# Refining an antibody against the BRCT domain of Orientia tsutsugamushi DNA ligase

The target is the BRCT domain of DNA ligase from Orientia tsutsugamushi: GDNLLLSNQTIVFTGTFATVSRSEIKVQAEKLGAKVGTQVSNNTDLLVVGNKAGNKLQKAQQLGIKIINEEEWIKMVNEL

The starting antibody Fv, with its heavy (HC) and light (LC) chains each numbered sequentially: VH: QVQLVQSGAEVKKPGASVKVSCKAFGYNFLSYYLHWVRQAPGQGLEWVGWILPALGLTNYAQKFQGRVTMTRDTSISTAYMELSRLRSDDTAVYYCARRGKIGGGSRVFDYWGQGTMVTVSS VL: DIQMTQSPSSVSASVGDRVTIACRASQSISNNLNWYQQRPGKAPQLLIYAASTLHSGVPSRFSGSGSGTDFTLTINSLQPEDFATYYCQQVYINPITFGGGTKLEIK

In silico complex, binder last:
């Protein structure tokens, strides 16, 4: 059900990450119960940006979606 | 059964702070956004902000930036909203509300606390 | 921010009447609109989500319509328990915002 820490969350990852691959960060989020989306929409709860973020960052800003960077993501997950 | 139970009414003087609590029952407190909404007497609903308890991540309405702090205690499934430098126009009922996703992802406030009256008067 | 304008601000009606409440968004929100009912002294309760879908347990006399910027809540054959304040809410662009409310009073 919804007993995982990030259950009911839709997260999008964009750009290039310095410490993990895109596939690794996706698996990490999924193990915590998140749904990993490929596009930013009004259903997106969080955008995690790496380097060279592009159109997804602009869309998230337009929709008012919370944006955090790779360092913030890693810190939050490690404090779980 | 899903339930949100809020702390009792508060009377404060201008310049003081207030901290309202919202204790969650019957669901996974960590994985749902919890929103705070206020309603001044005879007025409509005004969004204050949200917290995602699993991450402690918050987002505040611009009007409240610098005056509001939202926190949680995960061990007792309780969220808090603290509003500082109170003034008379902060007099309102403050609600916590869970943001659910239903019907293929639609976002709704499906469960609300009973409300906490905060009165700011000299 | 998206402004939500409700009209009318209040309406007087009799039991059995049909009432229509309007909600207009300052920009398109597709179908990302909810309706809530608030009885005096109580927290709001969800009635309709996704513009037109009734929440579980809501009587069929309630209906919602609209998309884009213009939305309507209709109550057919008003009952005594329907006298309350109704709020629309957009959930498309953060911050989420509410309409100013429509108070439905018994004539």
């Amino acid at each position: 059900g919804d007993n995982l820490l990030l259950s009911n969350q839709t997260i999008v990852f964009t750009g290039t990450f310095a410490t993990v691959s895109r596939s690794e960060i996706k698996v990490q989020a999924e193990k915590l119960g998140a749904k990993v989306g490929t596009q930013v929409s009004n259903n997106t709860d969080l955008l995690v940006v790496g380097n060279k973020a592009g159109n997804k960052l602009q869309k998230a800003q337009q929709l008012g979606i919370k944006i955090i960077n790779e360092e913030e993501w890693i810190k939050m997950v490690n404090e779980l | 059964q899903v339930q949100l139970v809020q702390s009792g009414a508060e009377v404060k003087k201008p310049g003081a702070s207030v901290k309202v609590s919202c204790k969650a029952f019957g669901y996974n407190f960590l994985s749902y956004y919890l929103h705070w909404v206020r309603q001044a007497p005879g007025q409509g609903l005004e969004w204050v902000g949200w917290i995602l308890p699993a991450l402690g991540l918050t987002n505040y309405a611009q009007k409240f930036q610098g005056r509001v702090t939202m926190t949680r205690d995960t061990s007792i499934s309780t969220a808090y909203m603290e509003l500082s430098r109170l003034r008379s126009d902060d007099t309102a009922v403050y609600y916590c509300a869970r943001r659910g996703k239903i019907g293929g992802g639609s976002r709704v406030f499906d469960y609300w606390g009973q409300g906490t009256m905060v009165t700011v008067s000299s | 921010d998206i402004q939500m304008t409700q009209s009318p601000s209040s309406v007087s009606a009799s039991v059995g009447d049909r009432v229509t409440i309007a909600c207009r968004a300052s920009q398109s929100i597709s179908n990302n609109l909810n309706w809530y009912q608030q009885r005096p002294g109580k927290a709001p309760q969800l009635l309709i989500y996704a513009a037109s879908t009734l929440h579980s347990g809501v009587p069929s006399r309630f209906s919602g319509s609209g998309s884009g910027t213009d939305f309507t809540l209709t109550i057919n054959s008003l009952q005594p328990e329907d006298f309350a304040t109704y709020y629309c809410q957009q959930v498309y662009i953060n911050p989420i915002t509410f309409g100013g409310g429509t108070k439905l009073e018994i004539k």

Nothing here was measured in an assay; all structures and effects on binding are a model's predictions.

## 1. HC T58I / LC Y92R

Upon mutation to HC T58I / LC Y92R, the complex is predicted to form less readily than with the starting design. HC Thr58, in CDR-H2, hydrogen-bonds through its backbone to target Lys66, while LC Tyr92, in CDR-L3, lies against target Asn42 and Leu63. The variant cannot be placed reliably on the target, so its contacts are unknown and neither mutation can be singled out. The starting design stays.

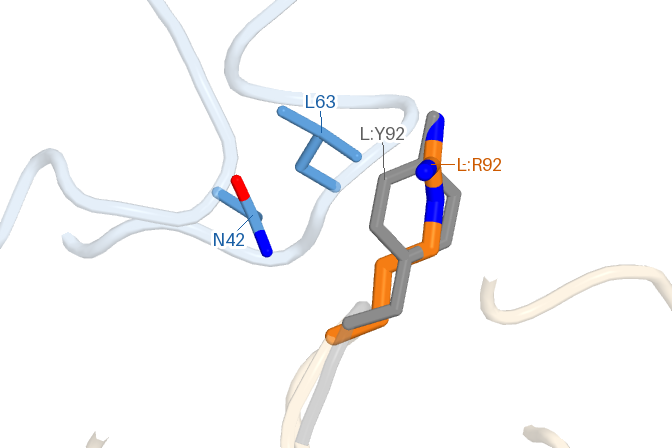
LC Y92R near target Asn42 and Leu63, with the old side chain in gray, the new one in orange and target residues in blue. These views use one predicted model apiece and draw its polar contacts as dashes; the text counts only contacts that most of the models share.

## 2. HC S31D

With HC S31D, predicted binding comes out much weaker than for the starting design. HC Ser31, in CDR-H1, rests against target Ser7 and makes a backbone hydrogen bond to target Gln9. Aspartate brings a charge that may be costly to strip of water so close to the target, though no dependable structure emerges to show this. Serine is retained.

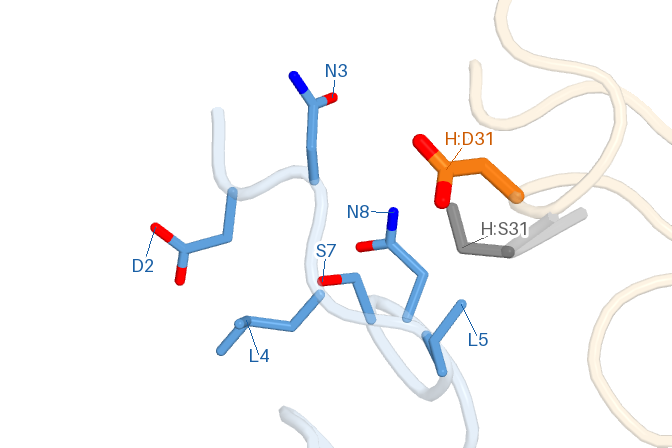
HC S31D beside target Leu4, Leu5, Ser7 and Asn8.

## 3. HC W50Q / LC I93Y

Were the antibody to take on HC W50Q / LC I93Y, the expected result would be a loss of binding strength. HC Trp50 in CDR-H2 leans on target Lys66, and LC Ile93 in CDR-L3 meets target Leu63. The variant's binding position is uncertain. Removing the broad tryptophan ring or crowding the leucine with a tyrosine could each be responsible, and both mutations are dropped.

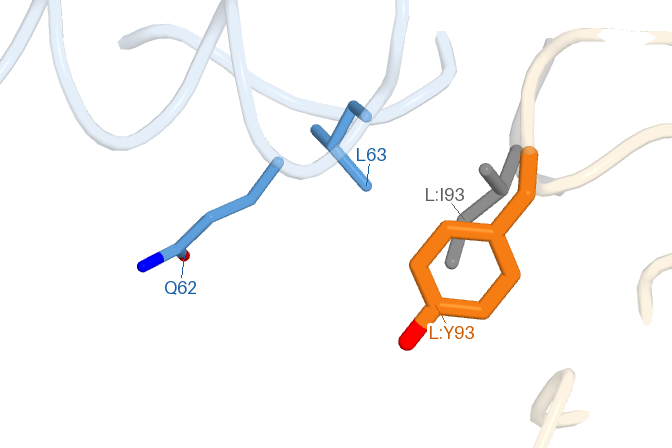
LC I93Y, overlaid on the earlier design's pose, near target Gln62 and Leu63.

## 4. HC T58Y

After HC T58Y, the computed affinity for the target is lower. HC Thr58 bonds to target Lys66 through its backbone, which tyrosine could in principle do too. With no trustworthy model of the new complex, the contacts leave this loss unexplained. Threonine remains.

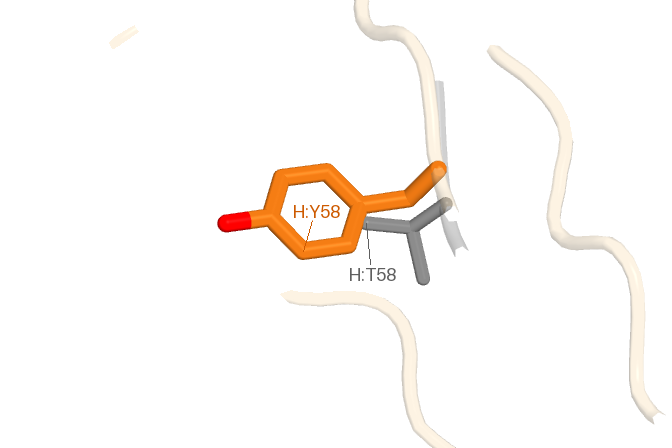
HC T58Y, with no target residue near enough to be drawn.

## 5. HC L52V / HC G105S

Upon introducing HC L52V / HC G105S, the complex is predicted to form far less readily. HC Leu52 in CDR-H2 sits against target Gln9, whereas HC Gly105 in CDR-H3 only grazes target Asn43. Valine may be too short to reach, or serine may restrict a loop shape that glycine allows, but the variant yields no clear binding mode. Neither mutation is kept.

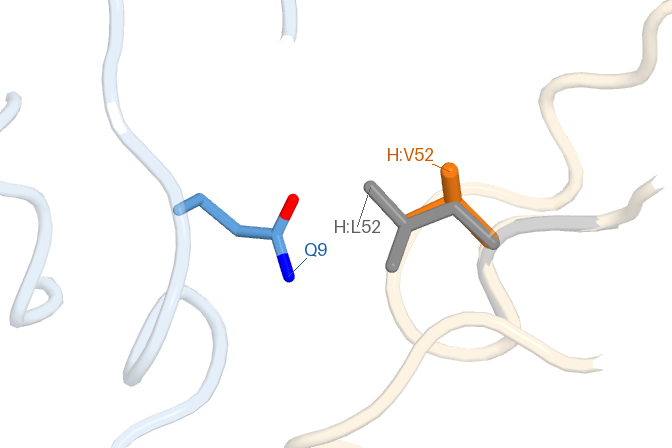
HC L52V, overlaid on the earlier design's pose, beside target Gln9.

## 6. HC N28S / HC R107Q

With HC N28S / HC R107Q, modelled binding comes out stronger than for the starting design. In CDR-H1, HC Asn28 hydrogen-bonds to the backbone of target Asp2 and Leu4 and contacts Asn3; serine merely brushes Asn3. In CDR-H3, HC Gln107 preserves the arginine's hydrogen bond to the backbone of target Asn42. Elsewhere, HC Tyr32 loses its bonds to target Asp2 and Asn8, and HC Lys101 its bond to target Thr10.

These losses do not explain the gain, which cannot be assigned to either mutation alone. The pair is carried forward as the best design so far.

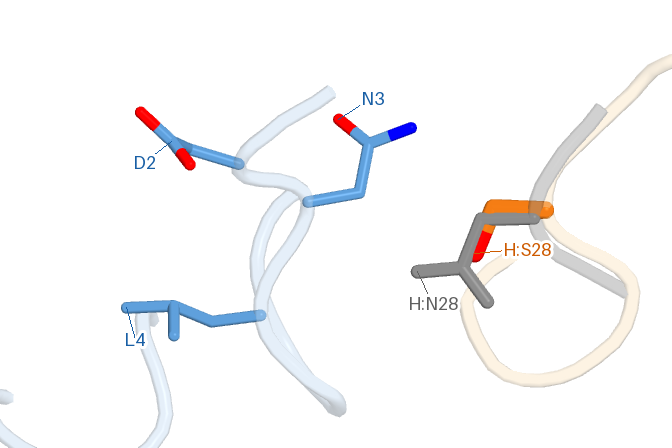
HC N28S beside target Asp2, Asn3 and Leu4.

## 7. HC R99M

Were this design to take on HC R99M, the predicted result would be a large loss of binding. HC Arg99, in CDR-H3, forms a salt bridge with target Asp45. The variant has no reliable placement, but uncharged methionine cannot supply that pairing, which suggests that the aspartate needs its positive partner. Arginine stays.

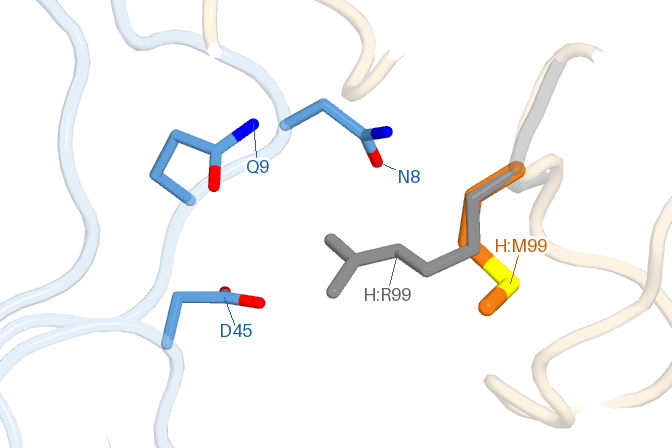
HC R99M, overlaid on the earlier design's pose, near target Asn8, Gln9 and Asp45.

## 8. HC S28F

After HC S28F, the predicted affinity is higher. Where serine scarcely reaches target Asn3, phenylalanine lies across Asn3, Leu4 and Leu5, and nearby HC Ser31 gains a backbone hydrogen bond to target Asn8. A broad nonpolar ring plausibly suits this leucine-rich stretch because it shields hydrophobic surface from water. HC Phe28 joins the best design so far.

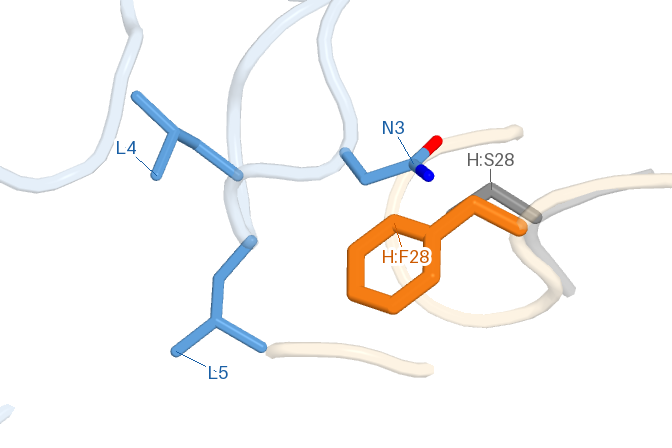
HC S28F beside target Asn3, Leu4 and Leu5.

## 9. HC F28L / LC N32S

Upon mutation to HC F28L / LC N32S, the complex is expected to form much less readily. HC Leu28 still meets target Asn3 and Leu4 but misses Leu5. In CDR-L1, LC Ser32 hydrogen-bonds to target Asn42, as the asparagine does. Reduced hydrophobic coverage is a plausible cause, although the light-chain change may also contribute. Both are set aside.

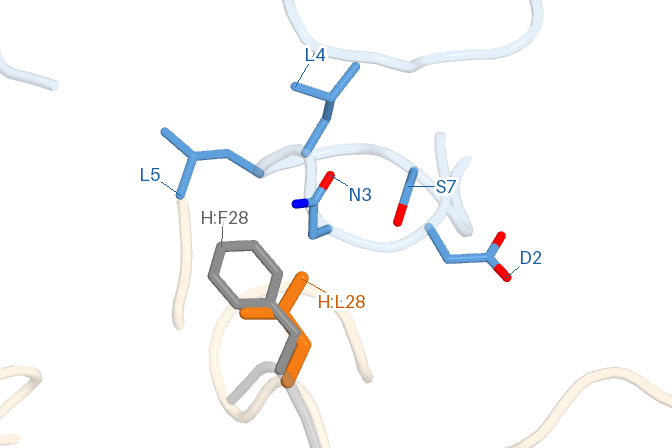
HC F28L near target Asn3, Leu4 and Leu5.

## 10. HC S31L

With HC S31L, computed binding comes out far weaker than for the best design so far. HC Ser31 now bonds through its backbone to target Asn8 and Gln9, and through its side chain to Asn8. Leucine lacks the hydroxyl, and its bulk may push the backbone away, though the new complex is too uncertain to confirm this. Serine stays.

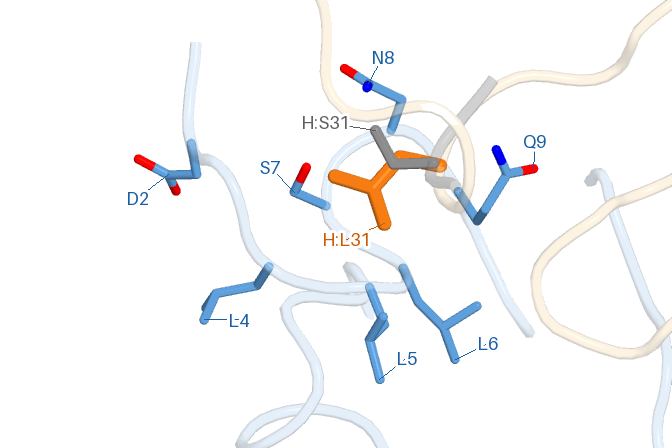
HC S31L, overlaid on the earlier design's pose, near target Ser7, Asn8 and Gln9.

## 11. HC L55E

Were the antibody to adopt HC L55E, predicted binding would fall sharply. HC Leu55, in CDR-H2, nestles against target Leu6 and Met76, while glutamate keeps only Met76. Other contacts go too: HC Ala54 leaves target Leu5, HC Leu57 leaves target Met76, and HC Tyr33 loses its bond to the backbone of target Asp45. A charge on this hydrophobic patch appears to unsettle the surrounding interface, and leucine is retained.

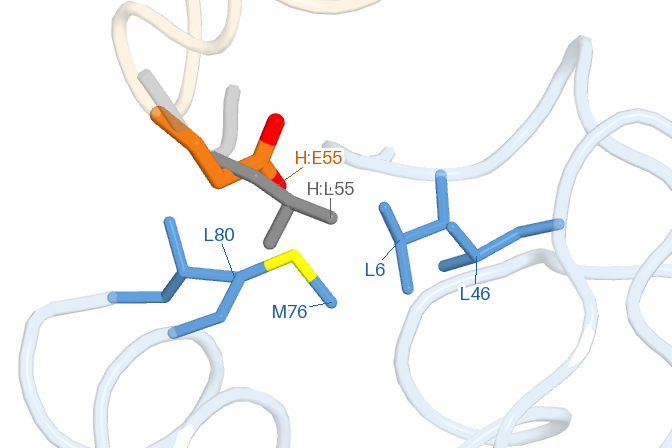
HC L55E among target Leu6, Leu46, Met76 and Leu80.

## 12. HC K101I / LC I93L

After HC K101I / LC I93L, the modelled affinity is much lower. HC Lys101, in CDR-H3, forms a salt bridge with target Asp45 and bonds to the backbone of target Asn43; LC Ile93 touches target Leu63. No convincing complex is obtained. Losing the charge seems more disruptive than exchanging two similar nonpolar side chains, but the mutations are not tested separately. Neither is adopted.

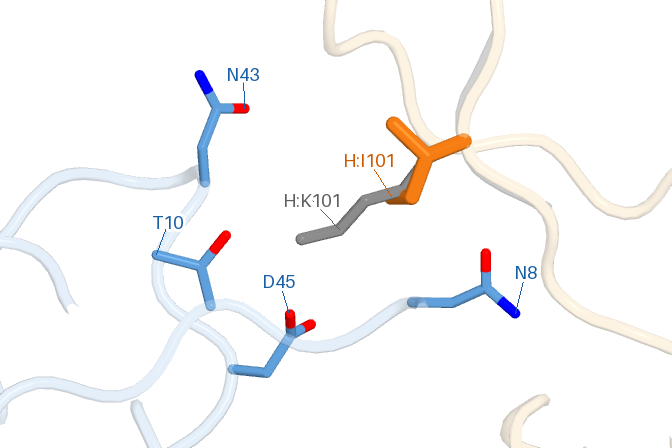
HC K101I, overlaid on the earlier design's pose, near target Thr10, Asn43 and Asp45.

## 13. HC A54Y / LC N94M

Upon introducing HC A54Y / LC N94M, the complex is predicted to form far less readily. HC Ala54 in CDR-H2 fits against target Leu5, and LC Asn94 in CDR-L3 hydrogen-bonds to the backbone of target Leu63 and Gly64. Tyrosine may be too large, and methionine cannot reproduce the side-chain bond to Gly64. The variant's placement is unresolved, so both explanations are tentative. The pair is discarded.

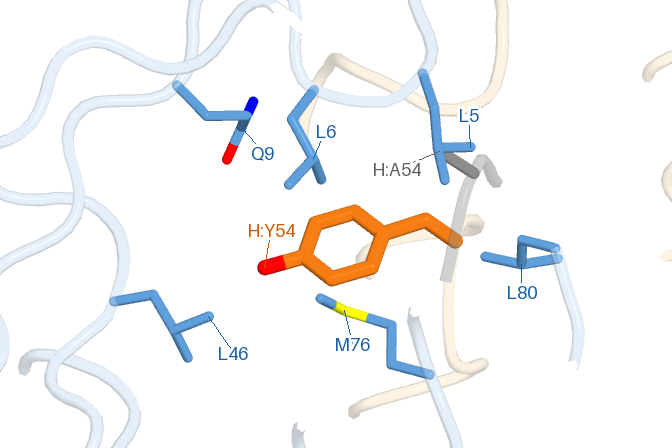
HC A54Y near target Leu5, Leu6, Gln9 and Met76.

## 14. HC F28Y

With HC F28Y, predicted binding comes out about equal to that of the best design so far. Tyrosine covers target Asn3, Leu4 and Leu5 just as phenylalanine does, suggesting that the ring does the work and the hydroxyl adds little. Phenylalanine is kept.

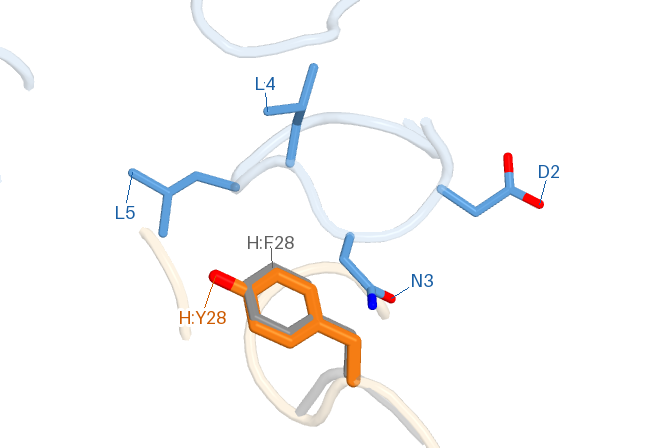
HC F28Y beside target Asn3, Leu4 and Leu5.

## 15. HC Y33Q

Were the antibody to take on HC Y33Q, the expected result would be a large improvement in binding. HC Tyr33, in CDR-H1, presses against target Gln9 and Asp45 and bonds to the latter's backbone. Glutamine instead hydrogen-bonds to both residues; its slimmer amide, both donor and acceptor, probably suits this polar spot better than a ring.

Around it, HC Leu55 gains contact with target Leu80, HC Asn59 settles against target Lys66, and HC Arg99 bonds to the backbone of target Asn8. This variant becomes the best design so far.

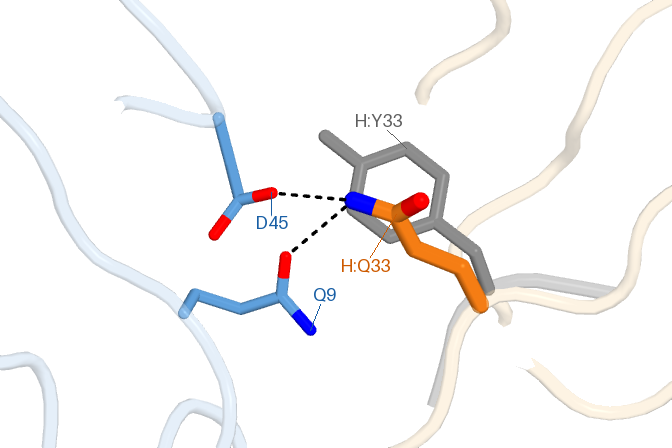
HC Y33Q beside target Gln9 and Asp45.

## 16. HC L57Y

After HC L57Y, the computed affinity is lower. HC Leu57, in CDR-H2, contacts target Leu46, Lys66 and Met76; tyrosine trades Met76 for Ile68. New hydrogen bonds link HC Ser31 to target Ser7 and the LC Val91 backbone to target Asn42. However, HC Ser31 loses its backbone bond to target Asn8, HC Leu55 leaves target Leu80, and HC Asn59 leaves target Lys66. The larger ring seems to shift the fit unfavorably, and leucine stays.

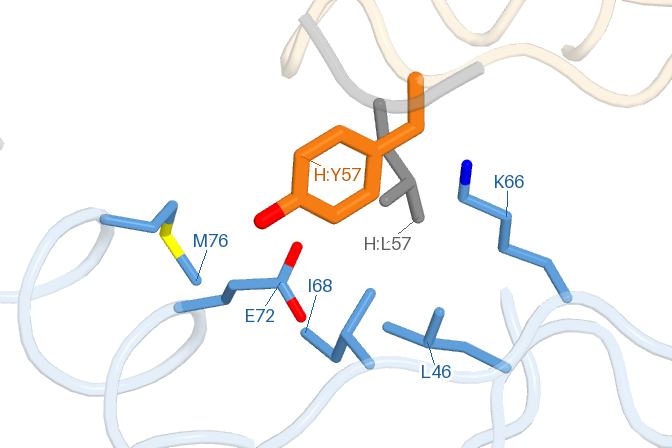
HC L57Y among target Leu46, Lys66, Ile68 and Met76.

## 17. HC F28Y / HC S31D

Upon mutation to HC F28Y / HC S31D, the complex is predicted to form less readily. HC Asp31 keeps the backbone bond to target Gln9, lies against target Leu5, Ser7 and Asn8, and bonds to the Ser7 side chain and the backbone from Leu6 to Asn8. Yet HC Tyr28 touches only target Asn3, giving up Leu4 and Leu5.

Since HC F28Y alone is roughly neutral in an earlier design, aspartate may be displacing the ring or paying too much to bury its charge. Extra hydrogen bonds need not mean better predicted binding, and neither mutation is kept.

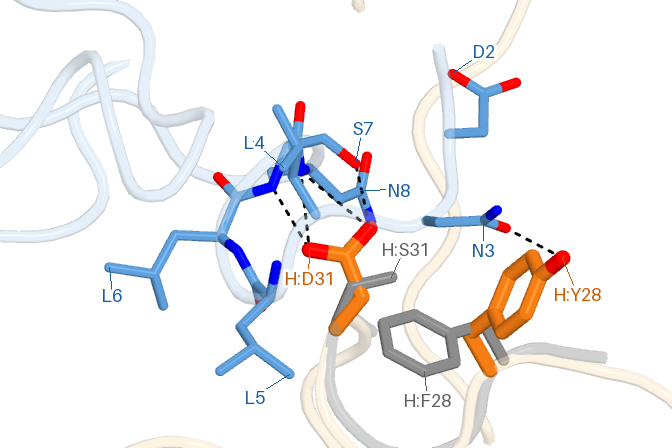
HC F28Y / HC S31D along target residues Asp2 to Asn8.

## The resulting design

The best design overall carries HC N28F / HC Y33Q / HC R107Q and is predicted, with a confidently modelled interface, to bind far better than the start: VH: QVQLVQSGAEVKKPGASVKVSCKAFGYFFLSYQLHWVRQAPGQGLEWVGWILPALGLTNYAQKFQGRVTMTRDTSISTAYMELSRLRSDDTAVYYCARRGKIGGGSQVFDYWGQGTMVTVSS VL: DIQMTQSPSSVSASVGDRVTIACRASQSISNNLNWYQQRPGKAPQLLIYAASTLHSGVPSRFSGSGSGTDFTLTINSLQPEDFATYYCQQVYINPITFGGGTKLEIK

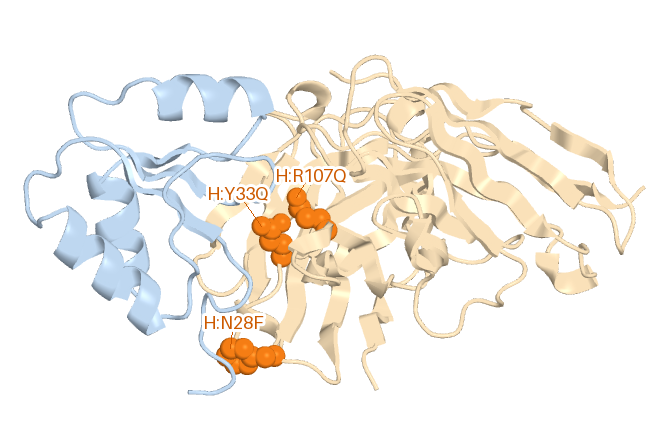
The whole final complex, with the target in pale blue, the antibody in pale orange and side chains that differ from the start as orange spheres.

## What this target wants from a binder

The predictions favor a polar center around target Gln9 and Asp45. Glutamine at HC 33 bonds to both, while HC Arg99 and HC Lys101 pair their positive charges with the aspartate. The evidence is direct for the arginine and comes only from a double mutation for the lysine. Nearby, a small, neutral serine at HC 31 is preferred to aspartate or leucine.

Beside this center, they favor nonpolar contact: an aromatic ring at HC 28 over target Asn3 to Leu5, and leucines at HC 55 and HC 57 on the patch formed by target Leu6, Leu46, Met76 and Leu80.

HC Trp50, Leu52 and Ala54, along with LC Asn32, Tyr92, Ile93 and Asn94, add further contacts and look worth preserving, although each is changed only alongside another mutation. At HC 107, glutamine is enough to hold the bond to the backbone of target Asn42.

The predictions argue against negative charge at HC 31 or HC 55, tyrosine at HC 57 or HC 58, and removing the positive partners of target Asp45.